The target is a thioredoxin domain-containing protein from Vibrio.

Target sequence: MQSPFIVEITEQNFREALEGSMNTPVLIHFWANAQPESAQILPELQSLAQQYNGAFTLALLNCEDQPALASQCGVQALPTIALF

Starting nanobody, numbered sequentially: QVQLVESGGGLVQAGGSLRLACIASGRTSRVKAYAWFRQAPGKEREFVAAILVRVGITYYGESVKGRFTISRDNAKNTVYLQMNRLKPEDTAVYFCAAPGGIVFSPYDPEDYDFWGQGTQVTVSS

Computed backbone of the complex, before any changes:
Amino acid sequence: MQSPFIVEITEQNFREALEGSMNTPVLIHFWANAQPESAQILPELQSLAQQYNGAFTLALLNCEDQPALASQCGVQALPTIALF
Amino acid sequence: QVQLVESGGGLVQAGGSLRLACIASGRTSRVKAYAWFRQAPGKEREFVAAILVRVGITYYGESVKGRFTISRDNAKNTVYLQMNRLKPEDTAVYFCAAPGGIVFSPYDPEDYDFWGQGTQVTVSS
């Protein structure tokens, strides 16, 4: 994990990631392995985040790892995105 | 309230190209994305493409990837769909849509709150 523009979201860093959106747009991508189409776009999104070189932050939220956060954000289907 | 009006549909031969436009008006400043969906007779609405307003990230349906390009002119509040190498299977009514909020599934028509009336695209063999 050597990208300052891509972050894995957990309960520990979620608030900090959202506070960062005051300076840089944050795209949260909600995904799960159980929904393969949500995972299939990950390499493209990661490549775009690198290409954009800080114009936005890509925040990846694995709903299998973070079900409570996904629920708090109102996620009901995958893939879902949130734009801050 | 956002109003969306599509234009540019018509009849085109297979292998040809067509460019659709969607003009957005009303309270567009809060709109985070625009999308194109299509519906052929007797079929469910199918996701075609979406573009995120601020960052310009694009999403494409698998059946159109590589042939269609979505783009946006911020100054004109206009979203375009460039359709190349058209096939008879692309025949459908094409709808412009926008979500009402900041959390949505780009591919899911149920997550879009504002819709245009559609424009017919017919691709002949």

All structures and binding outcomes here were computed, and none was measured in an assay.

The first step was F104->M in the binder's CDR3. F104 lay against target I81 and L83 and made a backbone hydrogen bond with I81. Predicted affinity was far lower, and the variant could not be placed reliably on the target. Methionine is hydrophobic too, so this surface probably needed the broad, rigid ring.

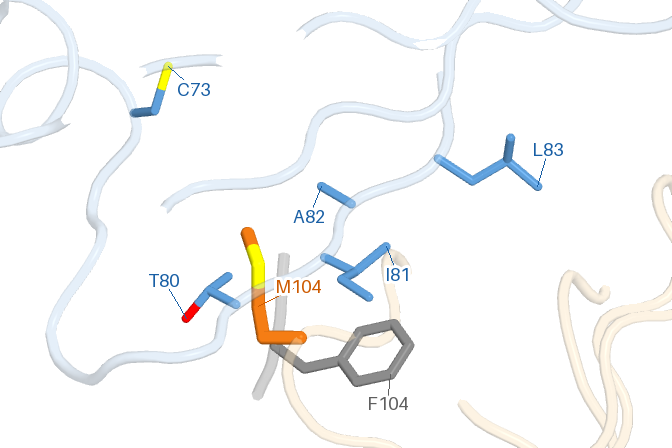
F104->M near target I81 and L83, with the old side chain gray, the new one orange and target residues blue. Each close-up shows one of several predicted models, with close polar atoms joined by dashes; some don't hold up in repeat predictions, and the text doesn't count them.

L52->Y changed a CDR2 leucine that rested on target L27, I81 and L83. It came out far behind the starting design in the prediction, with no dependable binding geometry. Tyrosine may have been too bulky for this hydrophobic patch.

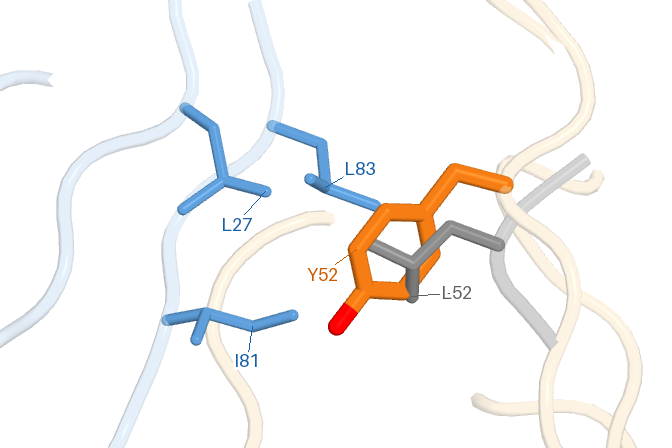
Binder L52->Y with target L27, I81 and L83.

D108->I replaced a CDR3 aspartate that had no lasting contact with the target. Predicted affinity stayed about level, and the change was not kept. Isoleucine found no steady partner either, which suggested a peripheral position.

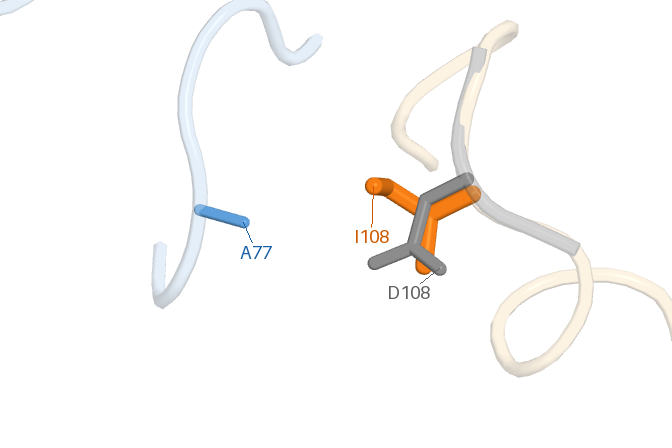
Binder D108->I with target A77.

L52->N put a polar side chain in place of the binder leucine touching target L27, I81 and L83. This was expected to hurt badly, and the model settled on no clear complex. Those hydrocarbon side chains likely gave an amide nothing to hydrogen-bond with in exchange for shedding water.

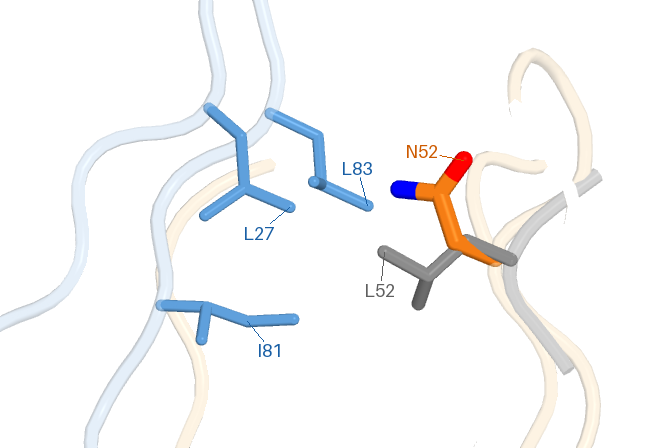
Binder L52->N beside target L27, I81 and L83.

Y59->F removed the hydroxyl from a CDR2 tyrosine that leaned on target I41. The variant fell far behind in the prediction, and its placement was uncertain. The hydroxyl had shown no hydrogen bond to the target, so the contacts did not explain the loss.

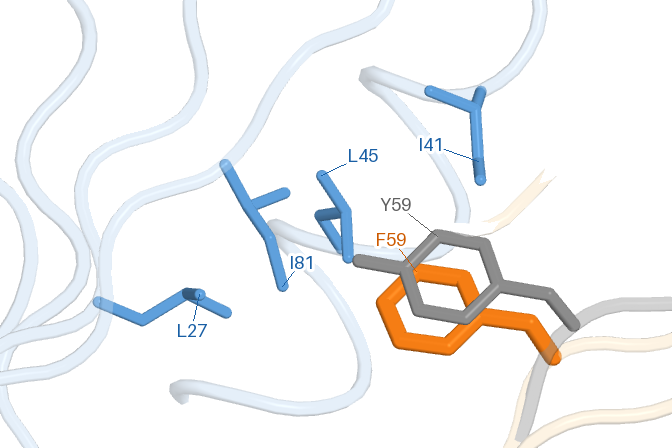
Binder Y59->F with target L27, I41, L45 and I81.

I102->R changed a CDR3 residue that touched target F84 and paired backbone to backbone with target L83. Predicted affinity was higher, and this became the best design so far. Arginine kept those interactions, lay along L83 and added a hydrogen bond to its backbone, although binder I57 lost touch with target L48. The gain plausibly came from a long side chain offering both a nonpolar stem and a hydrogen-bonding tip.

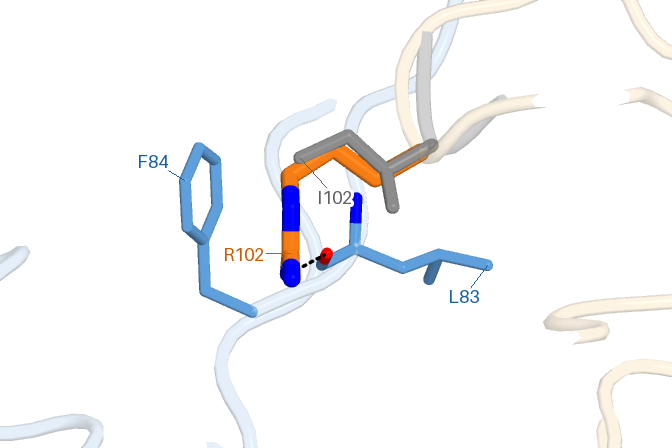
Binder I102->R with target L83 and F84.

R102->F then exchanged that arginine, with its hold on target L83 and F84, for an aromatic ring. It came out behind the best design so far in the prediction. The backbone pairing and F84 contact survived, but the extra hydrogen bond disappeared, and neither this residue nor binder F104 still packed against L83. Hydrophobic bulk apparently could not replace arginine's reach and polar end.

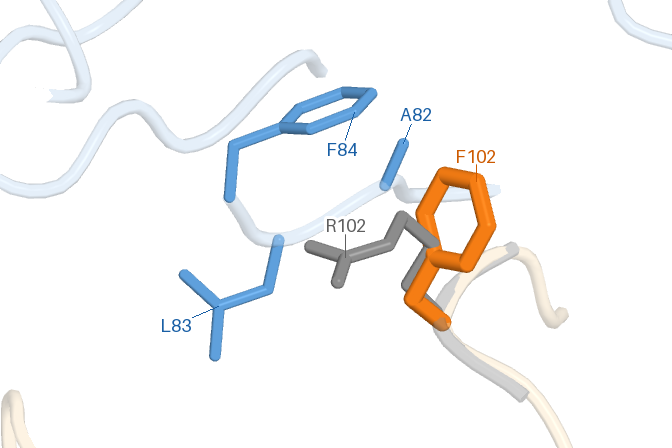
Binder R102->F with target A82, L83 and F84.

S105->D altered a CDR3 serine that hydrogen-bonded to the backbone of target P79. The change was expected to hurt. Aspartate touched P79 without making that bond, and a charge beside a proline ring and a backbone carbonyl was probably costly.

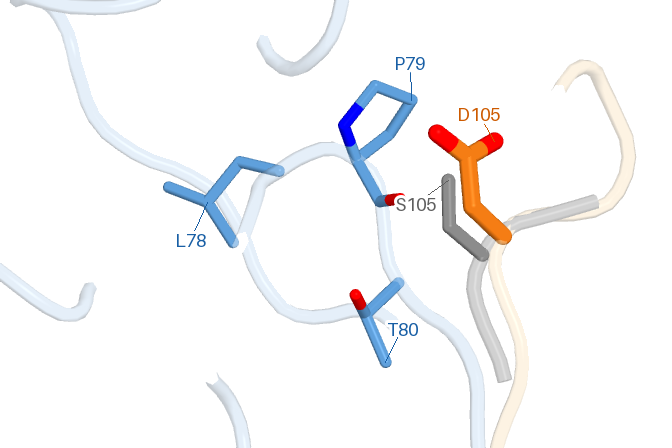
Binder S105->D with target L78, P79 and T80.

F104->P replaced the binder phenylalanine that covered target I81 and L83 and bonded to the I81 backbone. Predicted affinity dropped sharply, and no trustworthy pose emerged. Proline lacks both the aromatic ring and a backbone NH, so it likely disrupted packing and strand pairing together.

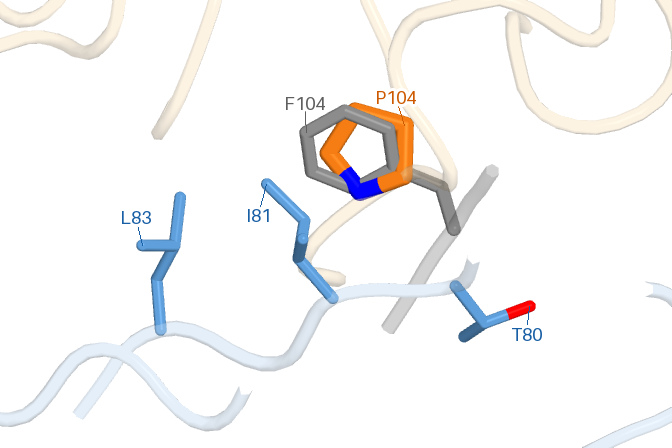
Binder F104->P, laid onto the earlier design's pose, with target T80, I81 and L83.

R54->S shortened a CDR2 arginine that rested against target P25. The prediction was essentially unchanged, and arginine stayed. Serine only grazed P25, suggesting that this contact contributed little.

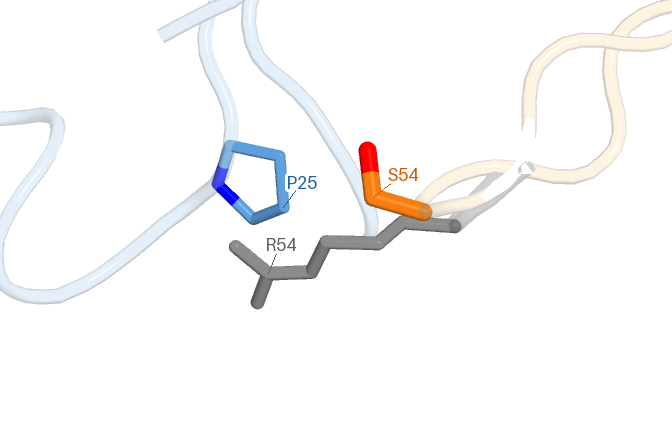
Binder R54->S with target P25.

Y107->S took the ring from a CDR3 tyrosine that sat against target P79. Predicted affinity was lower. Serine made no steady contact, and elsewhere binder V55 left target P25 and binder K65 lost its salt bridge to target E44, while binder I57 regained target L48. Aromatic rings pack well against proline, and losing this one may have let the binder shift.

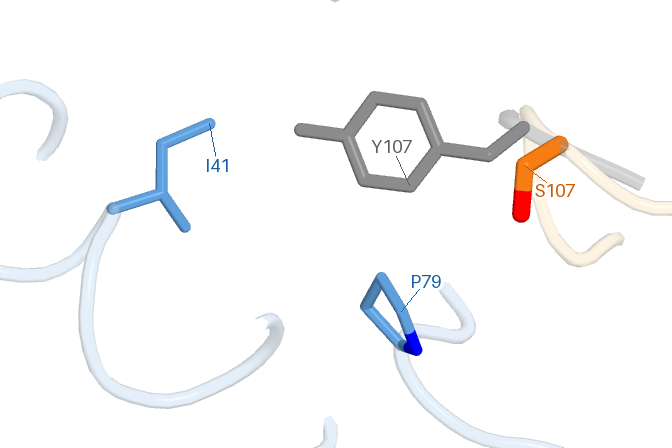
Binder Y107->S with target I41 and P79.

S105->A removed the binder hydroxyl that bonded to the backbone of target P79. It came out ahead in the prediction and was carried forward alongside R102. Alanine only brushed target A77, P79 and T80, so new packing hardly accounted for the gain. Taken with the aspartate result, this suggested that a small nonpolar group suited the spot better than a polar one that had to give up water.

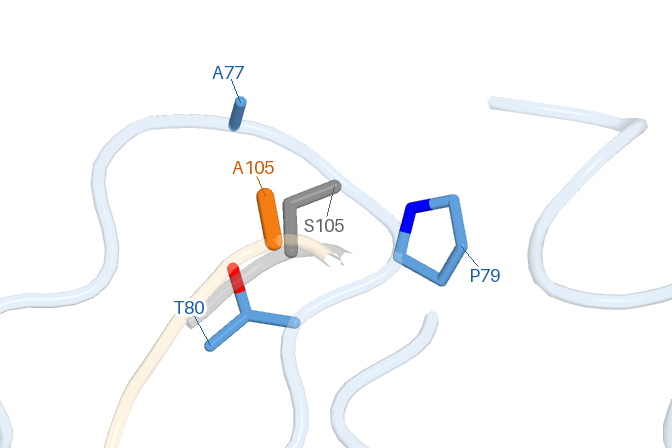
Binder S105->A with target A77, P79 and T80.

L52->F placed a ring where the binder's leucine met target L27, I81 and L83. Against the best design so far, predicted affinity was much lower. Phenylalanine reached the same residues, and binder Y59 gained contact with target L45, so the contacts alone did not account for the drop. As with tyrosine, crowding was a plausible cause.

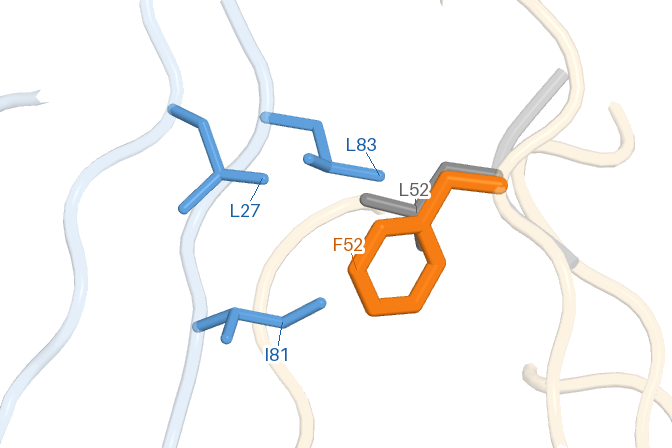
Binder L52->F among target L27, I81 and L83.

L52->A trimmed that same leucine, which spanned target L27, I81 and L83, to a methyl group. The two designs were roughly tied in the prediction, and leucine was retained. Alanine reached only L83, and binder R102 stopped packing against that residue. However, binder I57 picked up target L27 and the target's Y52, and binder Y59 picked up target L45. Neighbors could apparently make up for a smaller nonpolar residue here, though not for an aromatic or polar one.

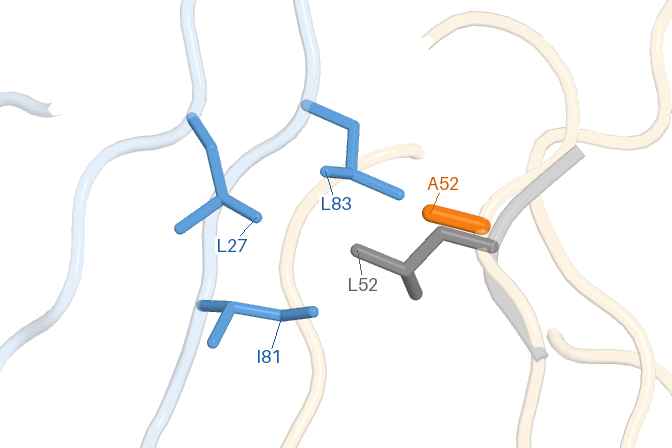
Binder L52->A with target L27, I81 and L83.

R102->Q substituted a shorter, neutral side chain for the binder arginine that hydrogen-bonded to target L83 and lay against L83 and F84. It was expected to hurt severely, and the model could not dock it with confidence. Hydrogen-bonding ability alone seemed insufficient. Glutamine may have lacked both arginine's reach and charge and the nonpolar surface of isoleucine or phenylalanine.

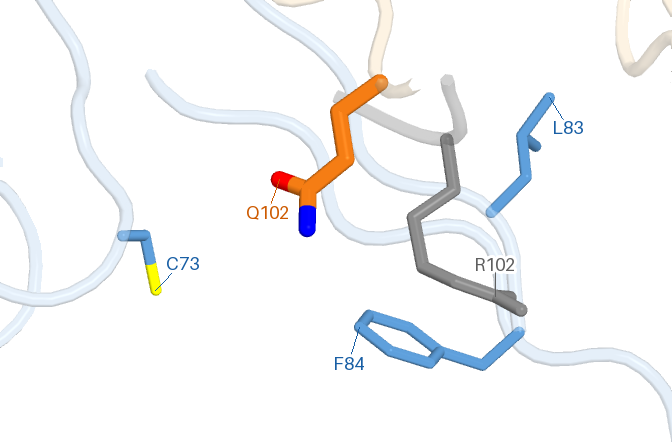
Binder R102->Q, laid onto the earlier design's pose, with target C73, L83 and F84.

V55->L lengthened a CDR2 valine that touched target F56 and hydrogen-bonded through its backbone to the target's Y52. The change was expected to help, and it joined R102 and A105 in the best design so far. Leucine kept both interactions and also sat against target P25, while binder L52 lost contact with target L27. The longer side chain probably filled the space between P25 and F56 more fully.

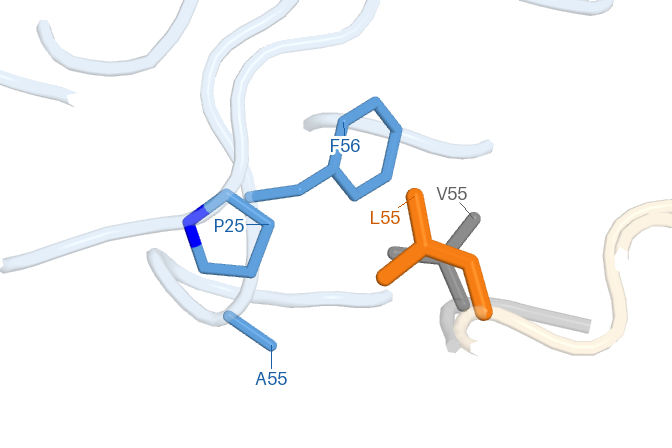
Binder V55->L with target P25, A55 and F56.

D108->W put a large ring in place of the binder aspartate, which by then just skimmed target A77. Predicted affinity hardly moved, and the change was dropped. Tryptophan did rest on A77, but added contact at this edge seemed to be worth little.

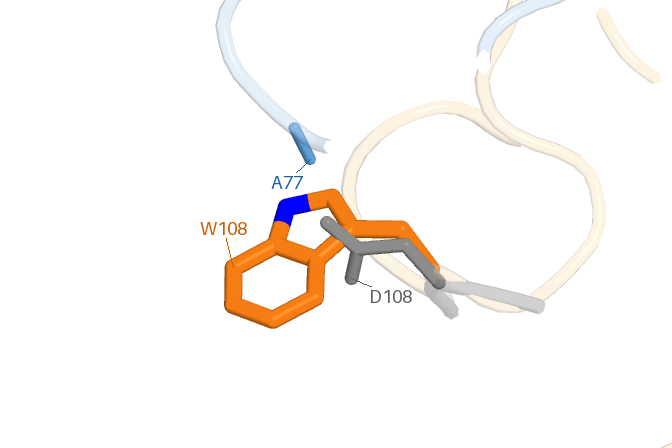
Binder D108->W with target A77.

The best design overall carried V55->L, I102->R and S105->A. It came out far ahead of the start in the prediction, with a confidently modelled interface.

Final sequence: QVQLVESGGGLVQAGGSLRLACIASGRTSRVKAYAWFRQAPGKEREFVAAILVRLGITYYGESVKGRFTISRDNAKNTVYLQMNRLKPEDTAVYFCAAPGGRVFAPYDPEDYDFWGQGTQVTVSS

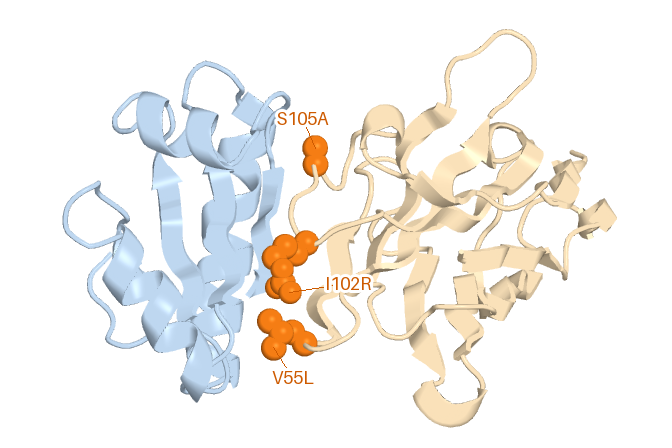
The final complex, with the target pale blue, the binder pale orange and the side chains that differ from the start as orange spheres.

The predictions favored a binder that paired its CDR3 backbone with the target strand at I81 and L83 and covered the hydrophobic side chains there. On the binder, that meant phenylalanine at 104, arginine at 102 against target L83 and F84, alanine at 105 near target A77, and tyrosine at 107 against target P79. Binder V103 and P106 lay against target A82 and I81, and framework K65 formed a salt bridge with target E44, but none of these was varied.

In CDR2, the predictions favored leucine or alanine at 52, leucine at 55 between target P25 and F56, and tyrosine at 59 against target I41, L45 and I81. Binder I57, also untested, touched target L48 and F56. Binder positions 54 and 108 tolerated the changes tried without any predicted gain.

The binder changes to avoid, by these predictions, were aromatic rings or asparagine at 52, phenylalanine at 59, glutamine or phenylalanine at 102, methionine or proline at 104, aspartate at 105 and serine at 107.